Student: The target is an Activator of Hsp90 ATPase homologue 1/2-like C-terminal domain-containing protein from Pseudonocardiaceae.

Target sequence: MVDTSRKLQASKVIGAPADKIFELLSDPKRHADLDDAGMLRGPEGDAPPIGGIGQVFTMNMHQDALGDYRMVNTVTAYQPASRIGWAPAMDPTCDLASKLGDMDASGHTFTYDLAEEDGGTRVTQTYEWMSVHDEEFLKLFPVVSEKDLNATLDKIESAVS

Starting minibinder: SEEEEAKKELLRAIAQALSGDPNLNIDDVPDEKLEVLFRQIAKGLKAKGMTDEQIEEFFRKFN

Predicted complex (target, then binder):
Amino acid sequence: MVDTSRKLQASKVIGAPADKIFELLSDPKRHADLDDAGMLRGPEGDAPPIGGIGQVFTMNMHQDALGDYRMVNTVTAYQPASRIGWAPAMDPTCDLASKLGDMDASGHTFTYDLAEEDGGTRVTQTYEWMSVHDEEFLKLFPVVSEKDLNATLDKIESAVS
Amino acid sequence: SEEEEAKKELLRAIAQALSGDPNLNIDDVPDEKLEVLFRQIAKGLKAKGMTDEQIEEFFRKFN
């Protein structure tokens, strides 16, 4: 039996109002600003701001080793100015997905909680893999570390500053 | 070997893609997790009818 934690978190107080941080996170067109490596190539289609749970936004992606692919993000949490999150999964119709077989690499989420405090907004990113049930696949998690979560929080800070 | 290191680099890139975190430090993904990822991919490819030999060839010619 594998006894693993299914959640990691990182938190940072960012010197910006919660609604400004939320505006950034709810706008798929701005997500490329949160990317060190230039992997995000912009959302597919009109990509309206995130407005509720169940909304899907698809991000065009590139890595030199993999070529182009797409990540389909389904919104899993939404409370204006206070909470937003999504579940990423590779678009099964893209060429890369066909090269990797029918791999079920879904069930994990990233969720942001925003709490205004004196002097800024406490932003907490929560990485969860509660819906990943394959015992061999569970051994991969967490592939994202607390350090990686903090790197994204630093990018959010830079983008709203 | 050069071939084995190239396979590991490919698996790291796949791990980063599947994570959904563009800020993942792929250099920190340990070899044991890369082997788990390989087995998961191979399991899916076998379910689609590929042999072990075809899977290894597929990884050699991925790009």
């Amino acid at each position: 039996m594998v006894d693993t934690s299914r959640k990691l978190q990182a938190s940072k107080v960012i010197g910006a109002p919660a609604d400004k941080i939320f505006e950034l996170l709810s706008d798929p067109k701005r997500h490329a600003d949160l990317d060190d490596a230039g992997m995000l190539r912009g959302p597919e289609g009109d990509a309206p701001p995130i407005g509720g749970i169940g909304q899907v936004f698809t991000m065009n992606m590139h890595q030199d080793a993999l070529g182009d692919y797409r990540m389909v993000n389904t919104v899993t949490a939404y409370q204006p100015a206070s909470r937003i999150g999504w579940a990423p999964a590779m678009d099964p119709t893209c060429d890369l997905a066909s090269k990797l077989g029918d791999m079920d690499a879904s069930g994990h989420t990233f969720t942001y909680d925003l709490a205004e405090e004196d002097g800024g907004t406490r932003v907490t990113q929560t990485y969860e893999w509660m819906s990943v049930h394959d015992e061999e696949f569970l051994k991969l998690f967490p592939v994202v570390s607390e350090k990686d979560l903090n790197a994204t929080l630093d990018k959010i800070e830079s983008a709203v500053s | 070997s050069e071939e084995e290191e190239a396979k590991k680099e490919l698996l790291r890139a796949i791990a980063q893609a599947l994570s959904g975190d563009p800020n993942l430090n792929i250099d920190d993904v340990p070899d044991e997790k890369l082997e788990v990822l390989f087995r998961q991919i191979a399991k899916g490819l076998k379910a689609k009818g590929m042999t072990d030999e075809q899977i290894e060839e597929f990884f050699r010619k991925f790009n």

All structures and binding effects here are computed, not measured.

Tell me if S to R at position 19 of the binder compromises binding.

Tutor: Yes, predicted binding is badly compromised relative to the starting design, our reference. Both residues, in helix 1, make a backbone hydrogen bond to target H108. Arginine also reaches target V143, which binder L24 stops touching. A long, charged side chain may be intruding on a nonpolar patch.

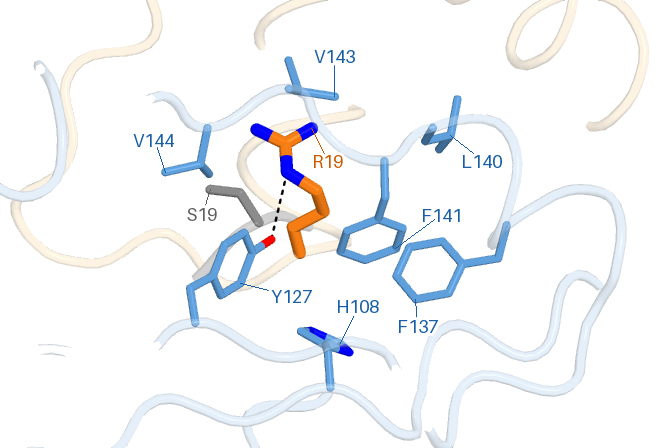
S to R at position 19, with the old side chain gray, the new one orange, and target residues, including H108, V143 and V144, blue. In every panel, a dashed line is a polar contact in that particular model; some don't hold up in repeat predictions, and the text doesn't count them.

Student: Rate L to M at position 10 as positive, negative, or null for affinity.

Tutor: Null, most likely, by the prediction. This helix 1 leucine only grazes target A65 and L66, and methionine grazes just L66. Exchanging similar nonpolar residues at the fringe seems to matter little, and L10 stays.

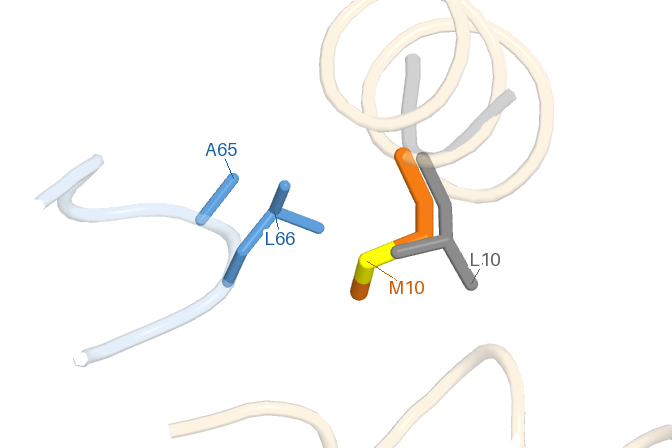
L to M at position 10, beside target A65 and L66.

Student: Suppose G to N at position 20 and K to A at position 33 are introduced together. What happens to binding?

Tutor: It is predicted to weaken. Where the loop glycine hardly meets the target, asparagine rests against target M71 and P88 and hydrogen-bonds to N73, but binder S19 loses its bond to target H108. In helix 2, alanine gives up the lysine's packing against target L140 and its hydrogen bond to that residue's backbone. Either mutation could be responsible, and neither is kept.

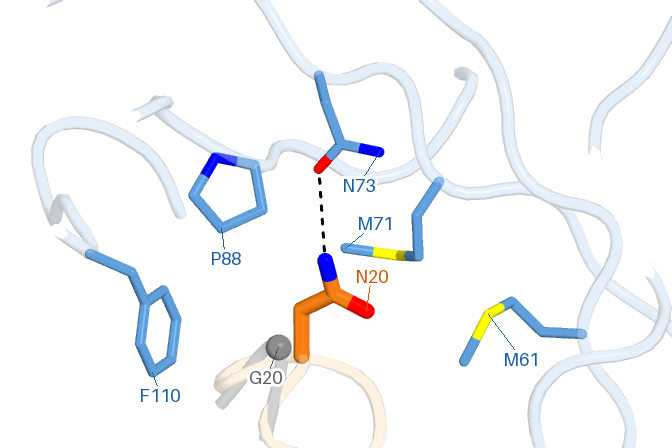
G to N at position 20, with target M71, N73 and P88.

Student: Does P to H at position 22 compromise binding?

Tutor: No, modelled binding is intact, though no better. The loop proline lies against target D35 and L40. Histidine hydrogen-bonds to target H31 and meets a broader surface, including L40, F57, M59 and W86. However, the binder shifts and loses contacts with target L100, H108 and V144, which may cancel the gain. The reference keeps proline.

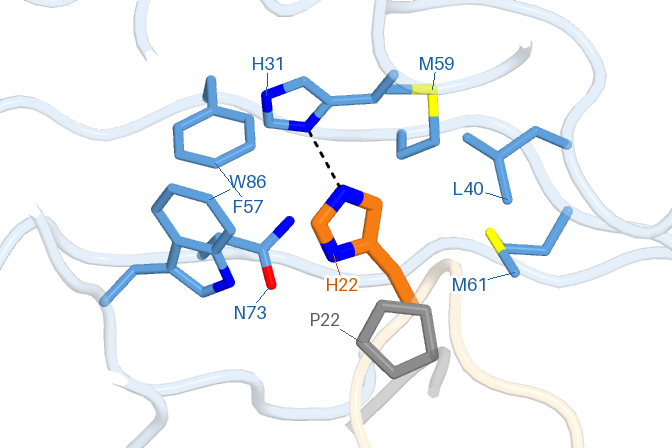
P to H at position 22 near target H31, L40 and W86, with the old binder overlaid on the new pose.

Student: How do A to P at position 13 and Q to L at position 40 rate together?

Tutor: Strongly negative for predicted affinity, so the variant is dropped. Proline retains alanine's backbone hydrogen bond to target Q63 and its contact with L66, while leucine keeps glutamine's contact with target M103 and adds E136. Elsewhere, binder K33 loses its bond to target L140. Proline lacks the amide hydrogen that helices use and may strain helix 1, but this variant cannot separate the mutations.

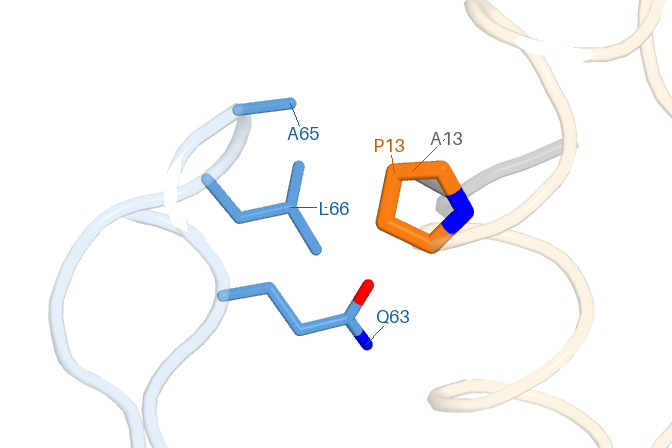
A to P at position 13, beside target Q63, A65 and L66.

Student: Suppose we make F to H at position 62. What happens?

Tutor: Probably little change in computed binding. The phenylalanine, in the binder's tail, touches target L66, L96, K99 and L100, whereas histidine finds no lasting partner. Binder I14 moves from target L100 to L96, and binder L18 picks up L100, perhaps compensating. F62 remains.

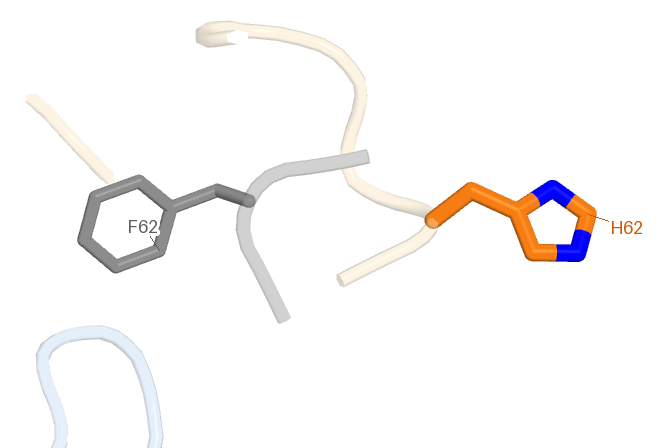
F to H at position 62, with the old binder superimposed on the new pose.

Student: Tell me if A to E at position 15, with L to F at position 37, compromises binding.

Tutor: Yes, severely, in the prediction. In the reference, A15 skims target V143, and L37 sits against target M103 and L140. The variant cannot be placed reliably, so there are no new contacts to interpret. A charge near nonpolar surface or an oversized ring might be the cause. Both mutations are discarded.

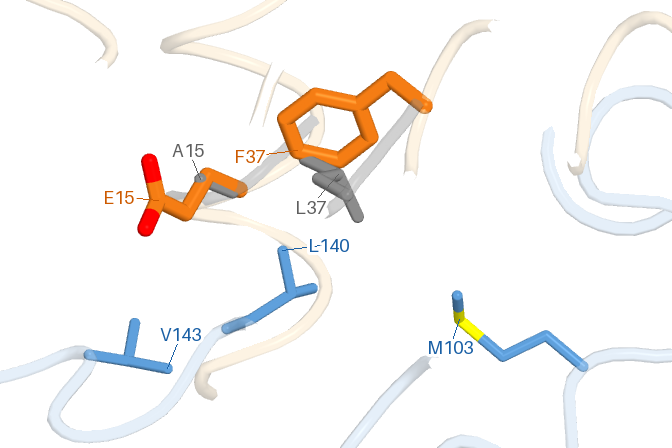
L to F at position 37 and A to E at position 15, with target M103, L140 and V143.

Student: Is I to E at position 41 positive, negative, or null?

Tutor: Negative for expected affinity, so isoleucine stays. From helix 2 it makes a hydrophobic contact with target L100, while glutamate merely brushes K99 and forms no salt bridge. The likely cost is replacing nonpolar packing with a charge that prefers water.

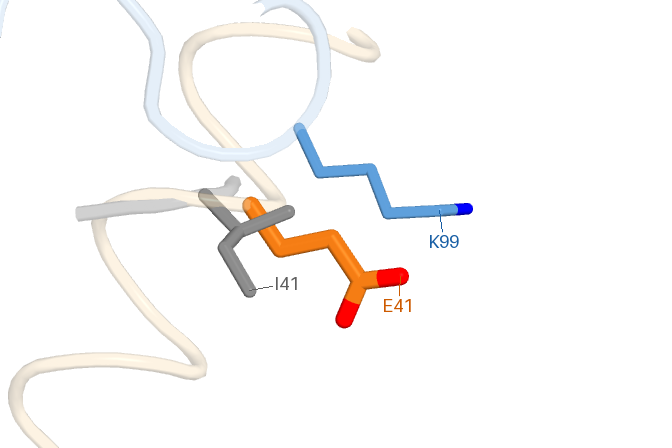
I to E at position 41 near target K99, with the old binder overlaid on the new pose.

Student: What would F to D at position 58 do to binding?

Tutor: Very little, according to the model. The helix 3 phenylalanine leans on target K99, and aspartate forms a salt bridge with that same lysine. One interaction apparently substitutes for the other, and the reference is unchanged.

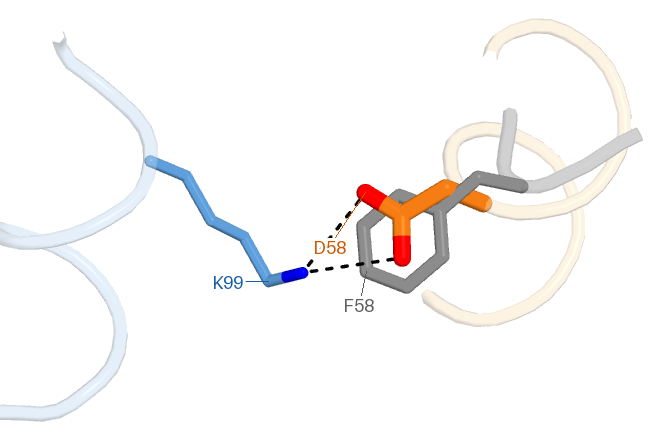
F to D at position 58 beside target K99, with the old binder superimposed on the new pose.

Student: Is binding compromised by Q to F at position 16?

Tutor: Yes, it is predicted to be weaker. Glutamine in helix 1 touches target M39, and phenylalanine touches both M39 and Q63, so the contacts don't explain the decline. Q16 is retained.

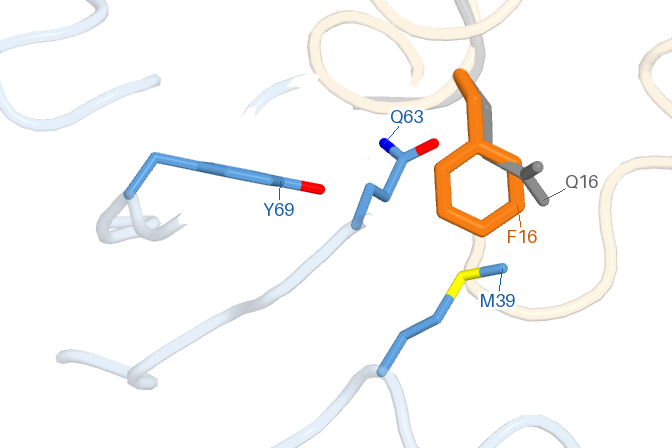
Q to F at position 16, among target M39, Q63 and Y69.

Student: Rate L to V at position 37 for affinity.

Tutor: Null, as modelled. Leucine spans target M103 and L140, while the shorter valine reaches only L140. Binder R39 gains a salt bridge with target E136, which may offset that loss. A smaller aliphatic residue seems tolerable, but leucine stays.

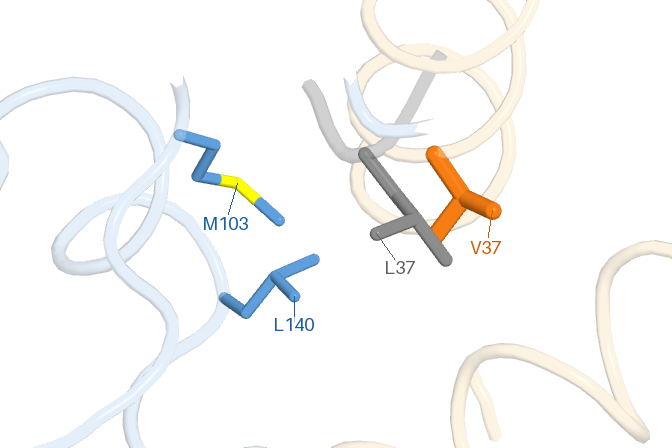
L to V at position 37, with target M103 and L140.

Student: Suppose the binder takes A to H at position 13 and K to I at position 33. What then?

Tutor: Predicted binding improves, and this variant becomes the reference. Histidine preserves alanine's backbone bond to target Q63, adds another hydrogen bond to it, and touches A65 as well as L66. Isoleucine loses lysine's bond to the backbone of target L140 but lies against both L140 and V143, a nonpolar pair suited to its branched hydrocarbon. Either mutation, or both, could supply the gain.

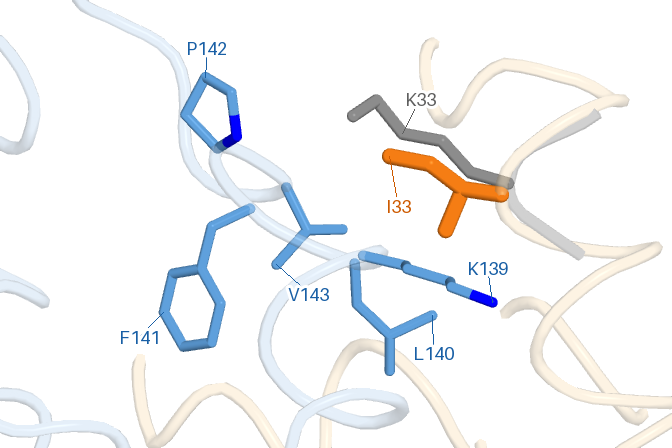
K to I at position 33, near target L140, P142 and V143.

Student: Tell me if adding Q to L at position 40 compromises binding.

Tutor: It doesn't; it strengthens predicted binding and is carried forward. Glutamine here contacts target M103 and E136. Leucine keeps both and adds F137 and L140, plausibly filling out a hydrophobic patch against helix 2. This points toward proline as the trouble in the earlier pairing, although the background differs.

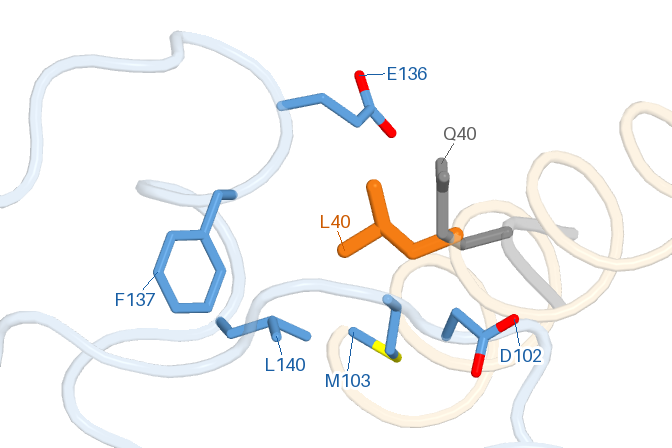
Q to L at position 40, among target M103, E136, F137 and L140.

Student: Positive, negative, or null for F to H at position 58?

Tutor: Positive for computed affinity, so H58 joins the reference. Like phenylalanine, histidine rests on target K99, but it also hydrogen-bonds to that residue's backbone. Aspartate's salt bridge brings no gain in the starting design, so the advantage may lie in combining ring packing with a polar bond.

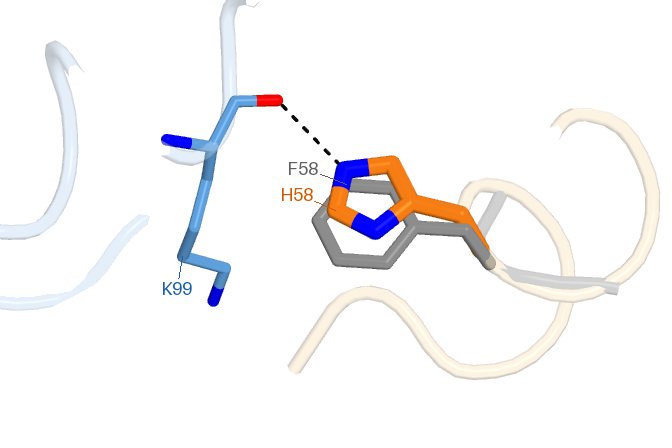
F to H at position 58, beside target K99.

Student: If V to E at position 36 is introduced, what happens to binding?

Tutor: The prediction hardly moves, and valine stays. On helix 2, valine meets target E136, K139 and L140, and glutamate retains the latter two. The site may be exposed enough for the charge to remain in water.

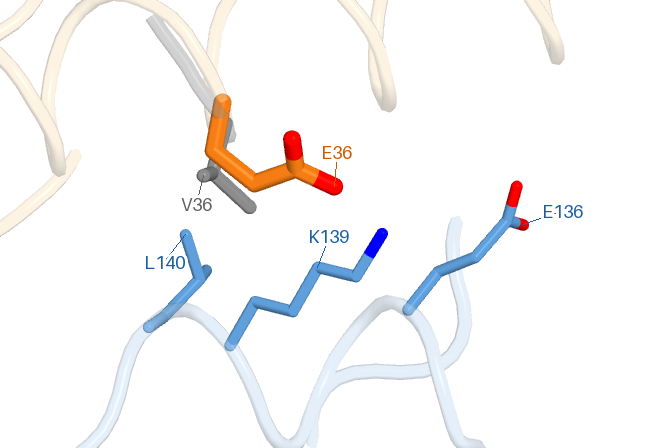
V to E at position 36, with target E136, K139 and L140.

Student: Does Q to K at position 16 compromise binding?

Tutor: No, predicted binding is about the same, so glutamine remains. Both residues lie against target M39. Given the result with phenylalanine, this position may accept a flexible, polar-tipped chain more readily than a rigid ring.

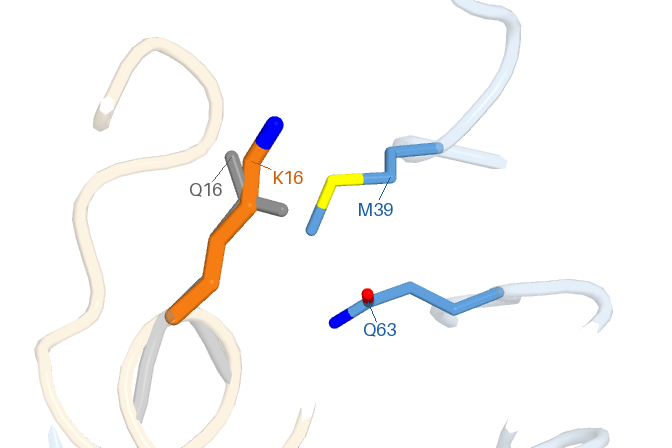
Q to K at position 16, near target M39 and Q63.

Student: Which design is best overall?

Tutor: The one combining A to H at position 13, K to I at position 33, Q to L at position 40 and F to H at position 58. It is predicted to bind far better than the start, with a confidently modelled interface.

Its sequence: SEEEEAKKELLRHIAQALSGDPNLNIDDVPDEILEVLFRLIAKGLKAKGMTDEQIEEHFRKFN

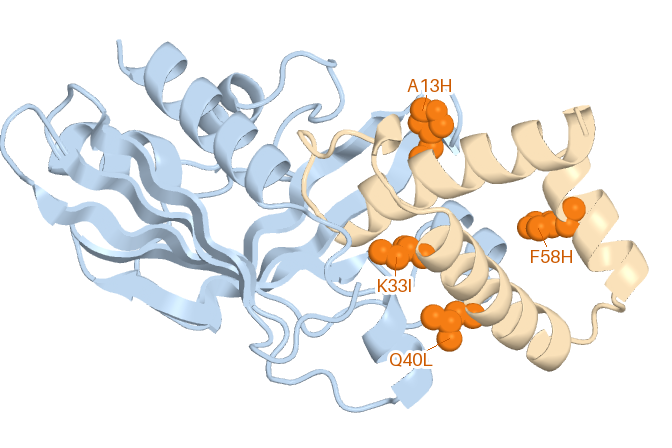
The whole final complex, with the target pale blue, the binder pale orange, and side chains that differ from the start as orange spheres.

Student: What does this target want from a binder?

Tutor: The predictions favor an aliphatic face on helix 2, with binder I33, L37, L40 and I41 covering target L100, M103, F137, L140 and V143. Single mutations support L40 and I41 most directly. Binder I14 and L18 extend that surface, and N23 hydrogen-bonds to target L34 and T152, though these positions are untested.

Around that core, the predictions favor side chains that both pack and hydrogen-bond: H58 at target K99, and possibly H13 at target Q63, whose contribution cannot be separated from that of I33. Binder positions 10, 22, 36 and 62 tolerate the replacements tried.

They disfavor arginine at binder position 19, glutamate at 41 and phenylalanine at 16. Proline at 13, asparagine at 20 with alanine at 33, and glutamate at 15 with phenylalanine at 37 are suspect on paired evidence only. Extra contacts alone do not ensure better predicted binding, so ask whether each side chain suits its surroundings and what it displaces.